Side-chain edits in a minibinder designed against a Deinococcus YdhG-like protein

The target was a YdhG-like domain-containing protein from Deinococcus.

Target sequence: MPAEDFPRIYDRLKKILQKYEGVLTEHQSPTFTLDKESYGLRDPHNDGSAGFFGATVIQSKYVSFYLMPVYLEPGLLKDISPELKKRMQGKSCFNFKTYDEGLLDELDRLTEVGFAYYEAFHLVQPEPQT

Starting binder sequence: PEEPKRFFAFFDAALEGFAKESKPNEEDIPYFFKLFDKYVDKGIYSPELFMKDMRKYLEEKRRERQ

Predicted complex (target, then binder):
């Protein structure tokens, strides 16, 4: 019953990240378990300039979204809504149990800001986004 | 000033060690990040020391569960 929204939430979160696949590469790193559905991105250049960017993982009790830019630069979180902030666990993870289009749209915009942060510090090879 | 290269090398090594040596329960993921935060805050980018602490926690949790 609690997991009814999880596929829908996951699909939306995955679409947020997929916008950057042209610059970042899908990462099939060891997940936290083999039975977890997940999608993640990292810097495709193994020159040590950048690494993990973000991921979404279906967990037992929620769907997680990890966004490394906000870990590196907490100031990116200054203007997020109190409702989105309530979904955070730790410094880089957002957990969702129910589908909320407004929160997911806000997270989409935060992710865009996070990607710009990576570009500004030359953490990825810059490429125009649509 | 922390260099992104050193940060991500440490993160990748810590994550690989966590996933590879101690098949994690999803409950352990929040603790992984809590411990990772501690090491980053102290500027200690040692995968060996990190995994020593991580294994101690995982062993403790294994006993609590079984």
């Amino acid at each position: 019953m609690p997991a009814e929204d999880f596929p829908r939430i996951y699909d939306r979160l995955k679409k947020i990240l997929q916008k950057y696949e042209g610059v970042l590469t899908e990462h099939q790193s060891p997940t936290f378990t083999l039975d977890k559905e997940s999608y993640g991105l990292r810097d495709p250049h193994n020159d040590g300039s950048a690494g993990f960017f973000g991921a979404t993982v279906i967990q037992s009790k929620y769907v997680s979204f990890y966004l490394m830019p906000v870990y590196l630069e907490p100031g990116l979180l200054k203007d997020i809504s109190p409702e989105l902030k309530k979904r955070m666990q730790g410094k880089s993870c957002f957990n969702f149990k129910t589908y909320d289009e407004g929160l997911l749209d806000e997270l989409d915009r935060l992710t865009e800001v996070g990607f710009a942060y990576y570009e500004a510090f030359h953490l990825v090879q810059p490429e125009p986004q649509t | 000033p922390e260099e992104p290269k050193r940060f991500f090398a440490f993160f990748d090594a810590a994550l690989e060690g966590f996933a590879k040596e101690s098949k994690p329960n999803e409950e352990d993921i929040p603790y992984f990040f809590k411990l990772f935060d501690k090491y980053v805050d102290k500027g200690i980018y040692s995968p060996e020391l990190f995994m020593k602490d991580m294994r101690k926690y995982l062993e403790e949790k294994r006993r609590e569960r079984q």

All structures and effects on binding described here were predicted computationally, not measured in a laboratory.

The first variant, F8K + F11K + F36L, was predicted to bind more loosely than the starting design, which remained the incumbent. It could not be placed reliably on the target. The binder's Phe8 had lain against the target's Ala50, Gly51, Phe52, Met68 and Leu72, with Phe11 on Phe52 and Met68, and Phe36 on Tyr71. Two lysines probably suited this nonpolar surface poorly, although the smaller side chain at position 36 may also have contributed.

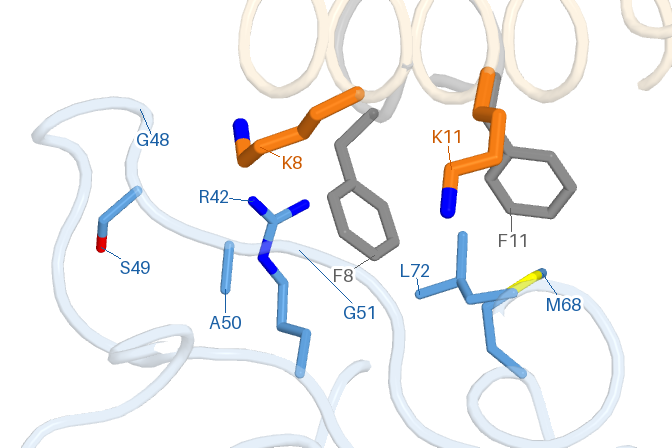
F8K + F11K overlaid on the earlier pose near the target's Ala50, Met68 and Leu72, with old side chains in gray, new ones in orange and target residues in blue. Only one of the repeated predictions is pictured each time, with dashes for its possible hydrogen bonds; the description keeps to bonds found in a majority of the models.

For the binder carrying F11I, the modelled association was favored over the incumbent's, and the edit was kept. Ile11 only grazed the target's Phe52 and Met68, where the ring had packed. Elsewhere, the binder's Phe8 reached the target's Leu123, Leu15 exchanged Phe32 for Phe52, and Asp37 gained a hydrogen bond to the backbone of Lys91. The benefit may have come from this resettling.

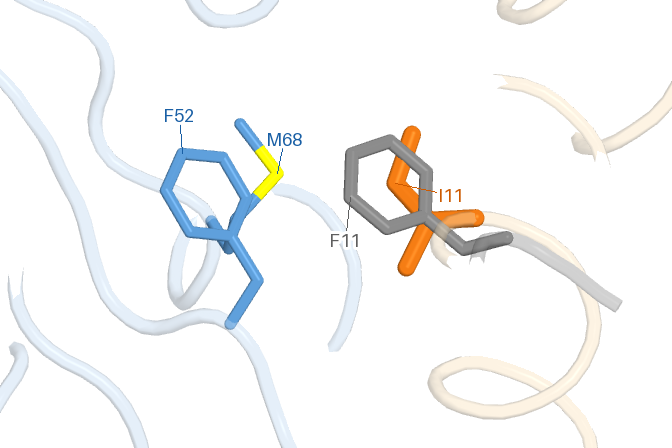
F11I beside the target's Phe52 and Met68.

With A9H + D41Q in place, predicted binding fell sharply, and no dependable pose emerged. The binder's Ala9 had only brushed the target's Ser49, while Asp41 had formed a salt bridge with the target's Lys91. Neutral glutamine cannot preserve that charge pair and histidine needs more room than alanine, so either edit could have been responsible.

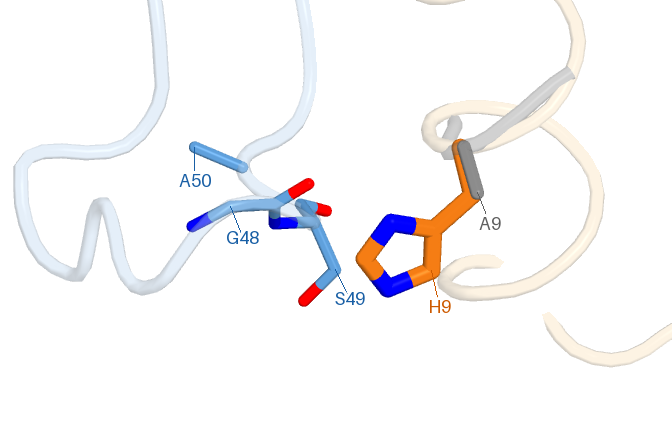
A9H overlaid on the earlier pose near the target's Gly48, Ser49 and Ala50.

Once D12E + F33L was in the sequence, affinity was expected to be much lower, and the binder's position became uncertain. Its Asp12 had made only glancing contacts, but Phe33 had packed against the target's Phe32 and Tyr66. Losing a ring from this aromatic cluster was a plausible cause, though the edits were not separated.

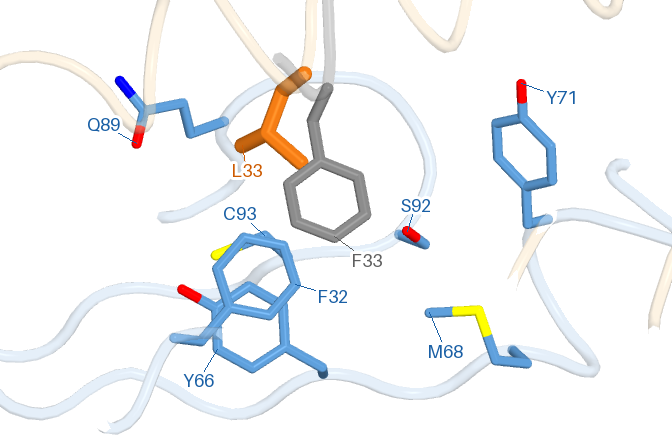
F33L with the target's Phe32, Tyr66 and Met68.

The variant L15Y + D37E + V40I was flagged as a probably much looser binder and gave no trustworthy complex. The binder's Leu15 had packed on the target's Thr31 and Phe52, Asp37 had hydrogen-bonded to Tyr71 and the Lys91 backbone, and Val40 had skimmed Tyr71. All three side chains grew, so crowding was possible but could not be traced to one site.

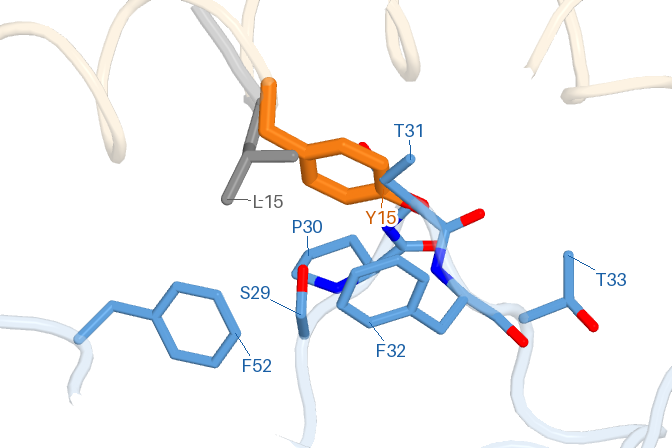
L15Y overlaid on the earlier pose near the target's Thr31, Phe32 and Phe52.

For the binder carrying P1A + E26D, the predicted association was strongly disfavored, and its pose was unresolved. Its Pro1 had scarcely met the target, whereas Glu26 had formed a salt bridge with the target's Lys36 and hydrogen bonds with Ser60. Aspartate keeps the charge but is one carbon shorter, and may have failed to reach those partners.

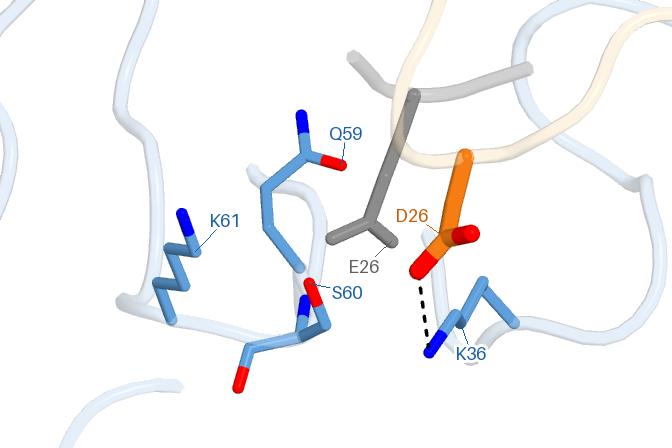
E26D with the target's Lys36, Gln59 and Ser60.

With F8D + D12K + L15S in place, computed binding dropped steeply, leaving no credible pose. The binder's Phe8 had covered the target's Ala50, Gly51, Leu72, Tyr118 and Leu123, and Leu15 had rested on Thr31 and Phe52. Both hydrophobic contacts were given up for small polar groups, while the charge at position 12 was reversed near the target's Arg42. Any of these could have been costly.

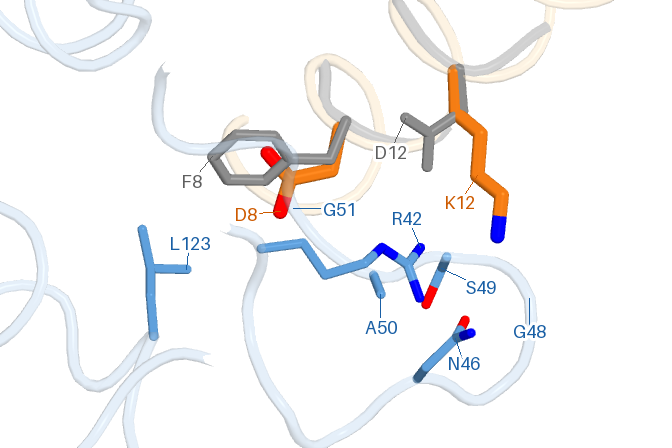
F8D + D12K overlaid on the earlier pose near the target's Arg42, Ala50 and Leu123.

Once F8L + E26K + E27Y was in the sequence, predicted affinity was higher, and this variant became the incumbent. The binder's Leu8 retained the ring's contacts apart from the target's Gly51. Lys26 gave up the glutamate's links to the target's Lys36 and Ser60, instead forming a salt bridge with the target's Glu37, packing on Val57 and hydrogen-bonding to the Ile58 backbone and, through its own backbone, to Gln59. At binder position 27, previously without a steady partner, tyrosine lay against the target's Gln59 and Ser60. Each change was chemically reasonable, but this comparison could not divide the credit.

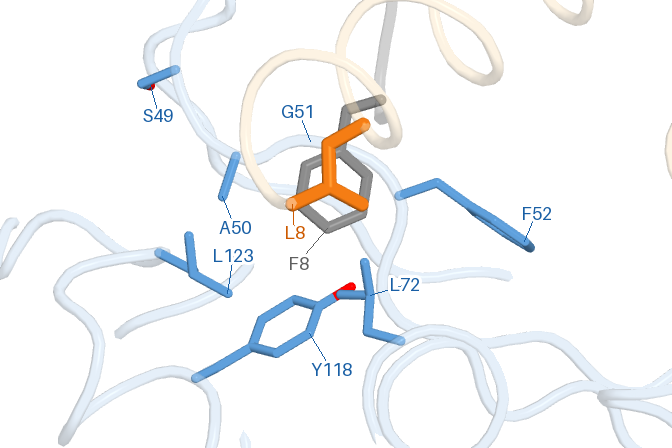
F8L with the target's Ala50, Leu72, Tyr118 and Leu123.

The single edit F33Y was predicted to loosen binding greatly, and the complex could no longer be modelled with confidence. The binder's Phe33 had sat against the target's Tyr66 and Met68. Since tyrosine adds only a hydroxyl, the site appeared to lack either room or a suitable partner for that group.

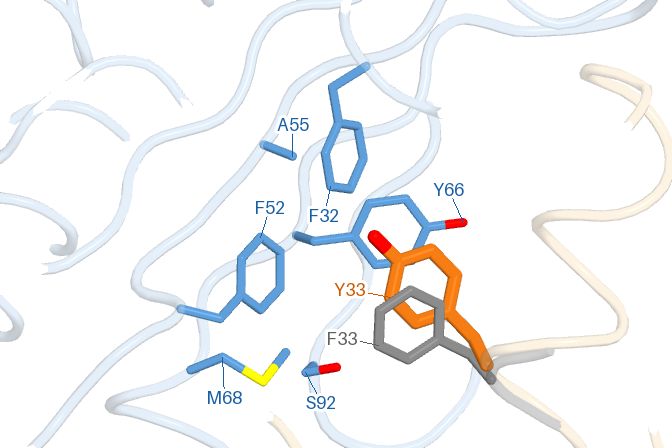
F33Y overlaid on the earlier pose near the target's Phe52, Tyr66 and Met68.

For the binder carrying Y27E + F33Y, the computed association was far less favorable than the incumbent's, again without a reliable pose. The binder gave up the ring that had lain on the target's Gln59 and Ser60, but F33Y had been damaging alone, so little could be concluded about position 27.

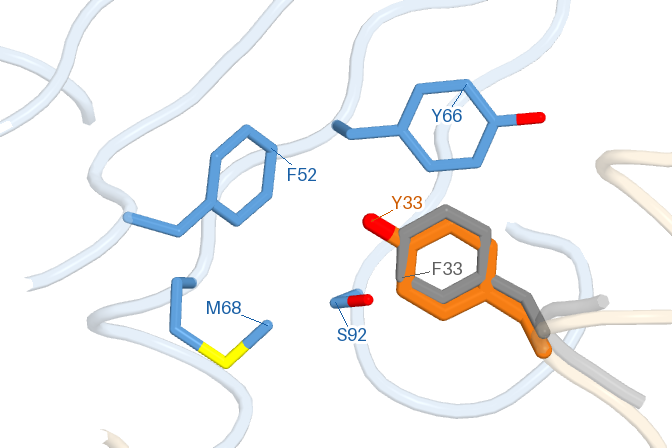
F33Y with the target's Phe52, Tyr66, Met68 and Ser92.

With L8F + F33Y + D37E in place, predicted binding fell a long way, and the binder found no well-defined position. The edits enlarged side chains that had met the target at Ala50 and Leu72, at Tyr66 and Met68, and at Tyr71, respectively. F33Y could have accounted for the loss, masking any effect of the other two.

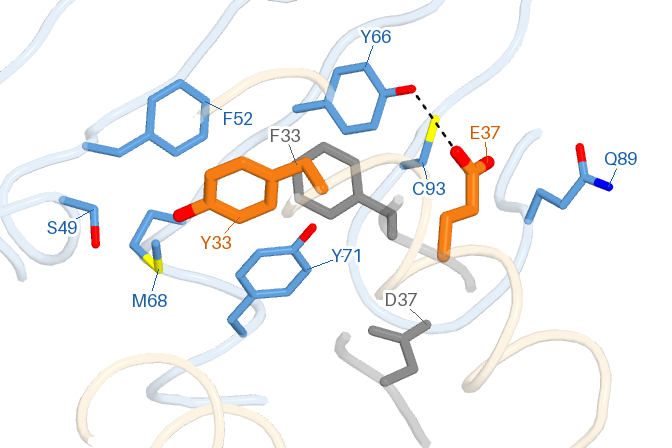
F33Y + D37E with the target's Tyr66, Met68 and Tyr71.

Once F18H + P24K + K26R was in the sequence, affinity was expected to be far lower. The binder's His18 hydrogen-bonded to the target's Thr31, where phenylalanine had packed, but Lys24 lost the proline's contact with Pro30. Arg26 kept none of the lysine's partners, and Tyr27 left the target's Gln59 and Ser60. Positive charge at position 26 seemed insufficient to hold this region, although removing the loop proline may also have displaced it.

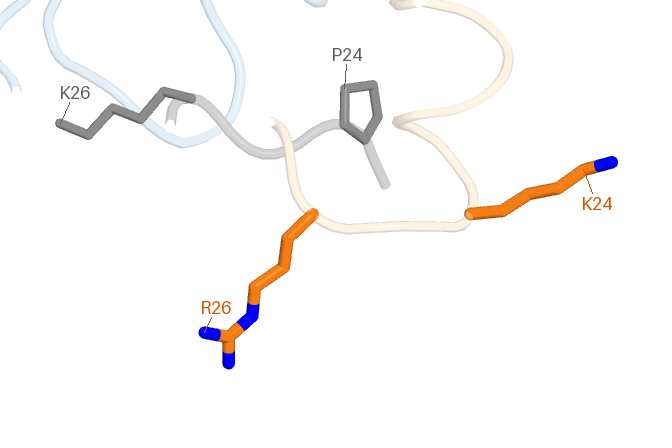
K26R + P24K, with the earlier binder overlaid on the new pose and no target residue near enough to draw.

The edit L15Q was flagged as probably binding much more loosely than the incumbent. The binder's Leu15 had packed on the target's Phe32 and Phe52; glutamine kept Phe32 and hydrogen-bonded to His27 but lost Phe52. The binder's Pro24 and Pro30 also lost contacts. A new hydrogen bond apparently did not repay the cost of placing a polar amide in an aromatic site.

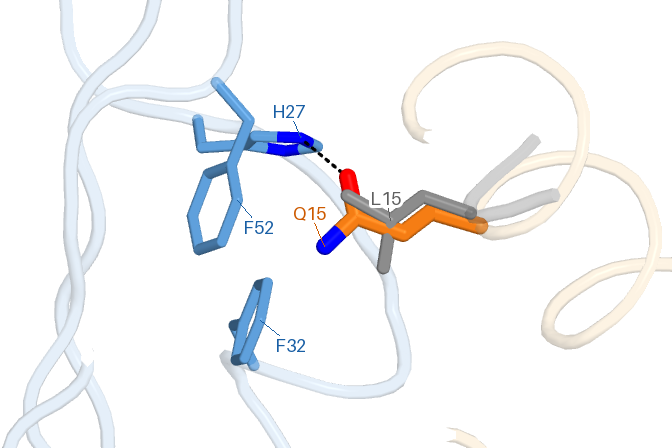
L15Q with the target's His27, Phe32 and Phe52.

For the binder carrying L15V + V40L + D41W, the modelled association was heavily disfavored, with no convincing pose. The edits shortened the side chain on the target's Phe32 and Phe52, enlarged the one on Tyr71, and removed the acid paired with Lys91. Their separate costs could not be distinguished.

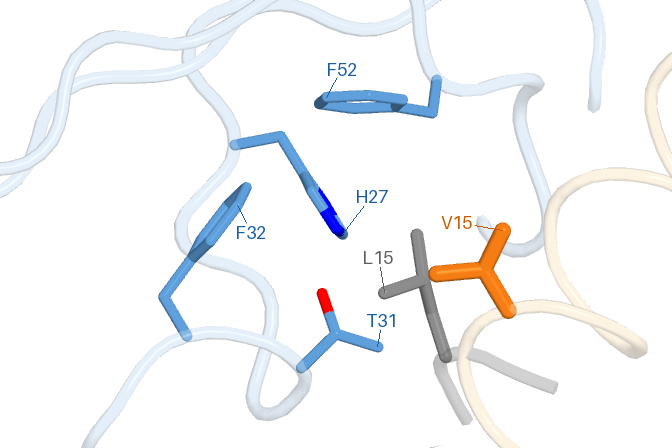
L15V with the target's Thr31, Phe32 and Phe52.

With F33Y + D37E in place, predicted binding fell markedly, although a pose was obtained. The binder's Tyr33 kept the target's Tyr66 but lost Met68. Its Glu37 exchanged a hydrogen bond to the target's Tyr71 for one to the Lys91 backbone and packed on Tyr71, Gly90 and Lys91. These added contacts evidently did not offset the tyrosine, which remained the likelier liability.

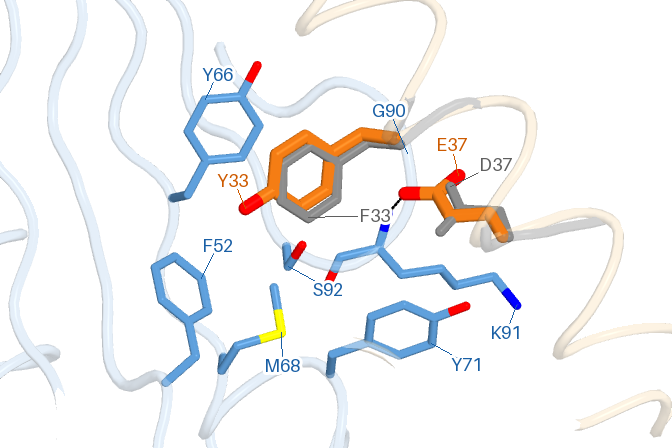
F33Y + D37E with the target's Tyr66, Met68, Tyr71 and Lys91.

Once K26E + I29L was in the sequence, computed affinity was much lower. The binder's Glu26 had no steady partner, forfeiting the salt bridge to the target's Glu37 without recovering Lys36. Leu29 kept the target's Thr31 and Tyr66 but traded Val57 for Phe32. Charge reversal was the more obvious suspect, though glutamate had been accommodated in earlier designs and the leucine may have shared the blame.

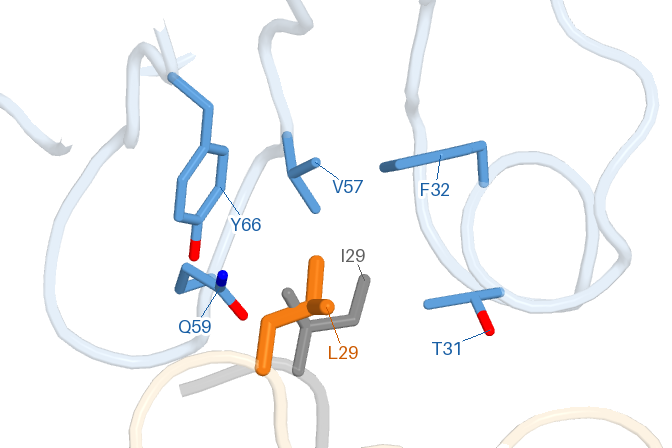
I29L with the target's Thr31, Phe32, Val57 and Tyr66.

The variant I11F + D37E was predicted to bind more tightly and replaced the incumbent. The restored binder Phe11 packed on the target's Phe52 and Met68, as isoleucine had in the outgoing incumbent. The binder's Glu37 lost the aspartate's hydrogen bond to the target's Tyr71 but kept that packing, reached Gly90 and Lys91, and hydrogen-bonded to the Lys91 backbone. Its extra length may have helped, but neither edit was isolated here. Since isoleucine had earlier been preferred at position 11, the better choice there may depend on the surrounding residues.

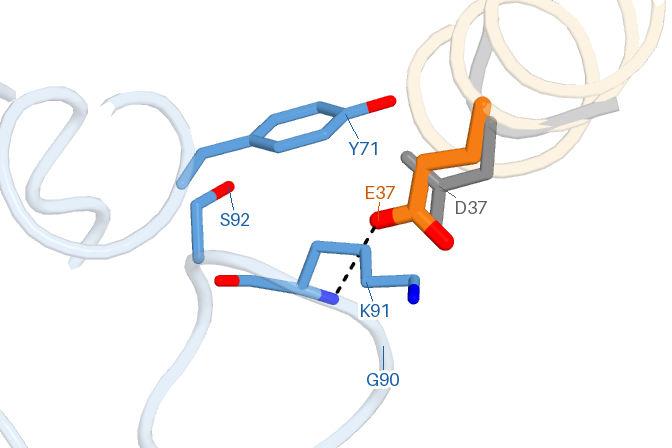
D37E with the target's Tyr71, Gly90 and Lys91.

For the binder carrying L8F, the predicted association was disfavored relative to the incumbent. Its Leu8 had packed on the target's Ala50, Met68, Leu72 and Leu123. The ring kept only Ala50 of these, turning to Gly51, Phe52 and Tyr118. The binder's Asp12 gained a salt bridge with the target's Arg42, but Lys5 left Leu123 and Phe36 left Tyr71. With Phe11 alongside, leucine appeared to fit the aliphatic side of this patch better.

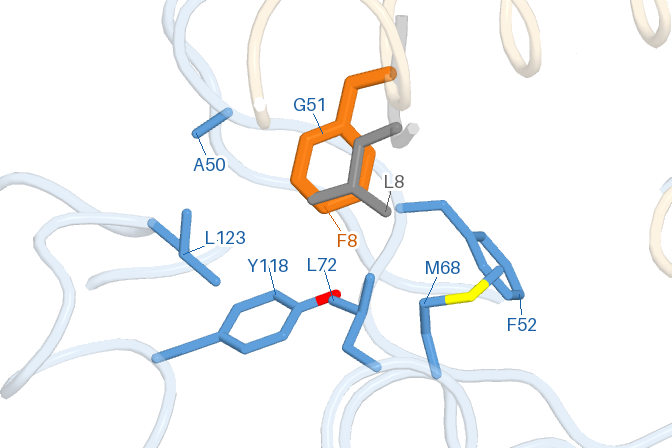
L8F with the target's Ala50, Phe52, Met68, Leu72 and Leu123.

The best design overall was therefore the one produced by I11F + D37E. It differed from the start by F8L + E26K + E27Y + D37E, had a confidently modelled interface, and was predicted to bind far better.

Final binder sequence: PEEPKRFLAFFDAALEGFAKESKPNKYDIPYFFKLFEKYVDKGIYSPELFMKDMRKYLEEKRRERQ

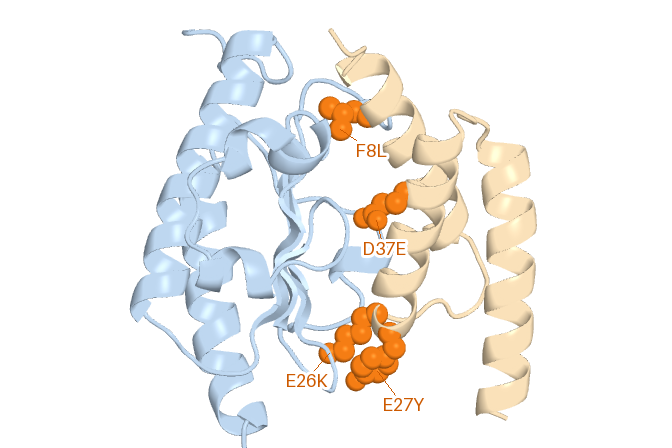
The final complex, with the target in pale blue, the binder in pale orange and side chains that differ from the start as orange spheres.

Overall, the predictions favored a hydrophobic face on the binder's first helix, with Phe7, Leu8, Phe11 and Leu15 covering the target's Phe32, Ala50, Phe52, Met68, Tyr71, Leu72 and Leu123. Leucine was preferred to phenylalanine at position 8 in the final setting, while position 11 accepted isoleucine or phenylalanine. On the binder's second helix, the favored design placed Ile29 and Phe33 against the target's Tyr66, and Phe36 and Val40 against Tyr71.

At the polar edges, the predictions favored the binder's Lys26 near the target's Glu37 and Ile58 backbone, Tyr27 on the target's Ser60, and a glutamate at binder position 37 reaching the target's Lys91 backbone, although each arrived with other edits. The clearest things to avoid were tyrosine at binder position 33 and glutamine at 15. On evidence from combined edits only, the predictions also argued against charges at 8 and 11, replacing Lys26 with arginine or glutamate, and removing the acid at 41.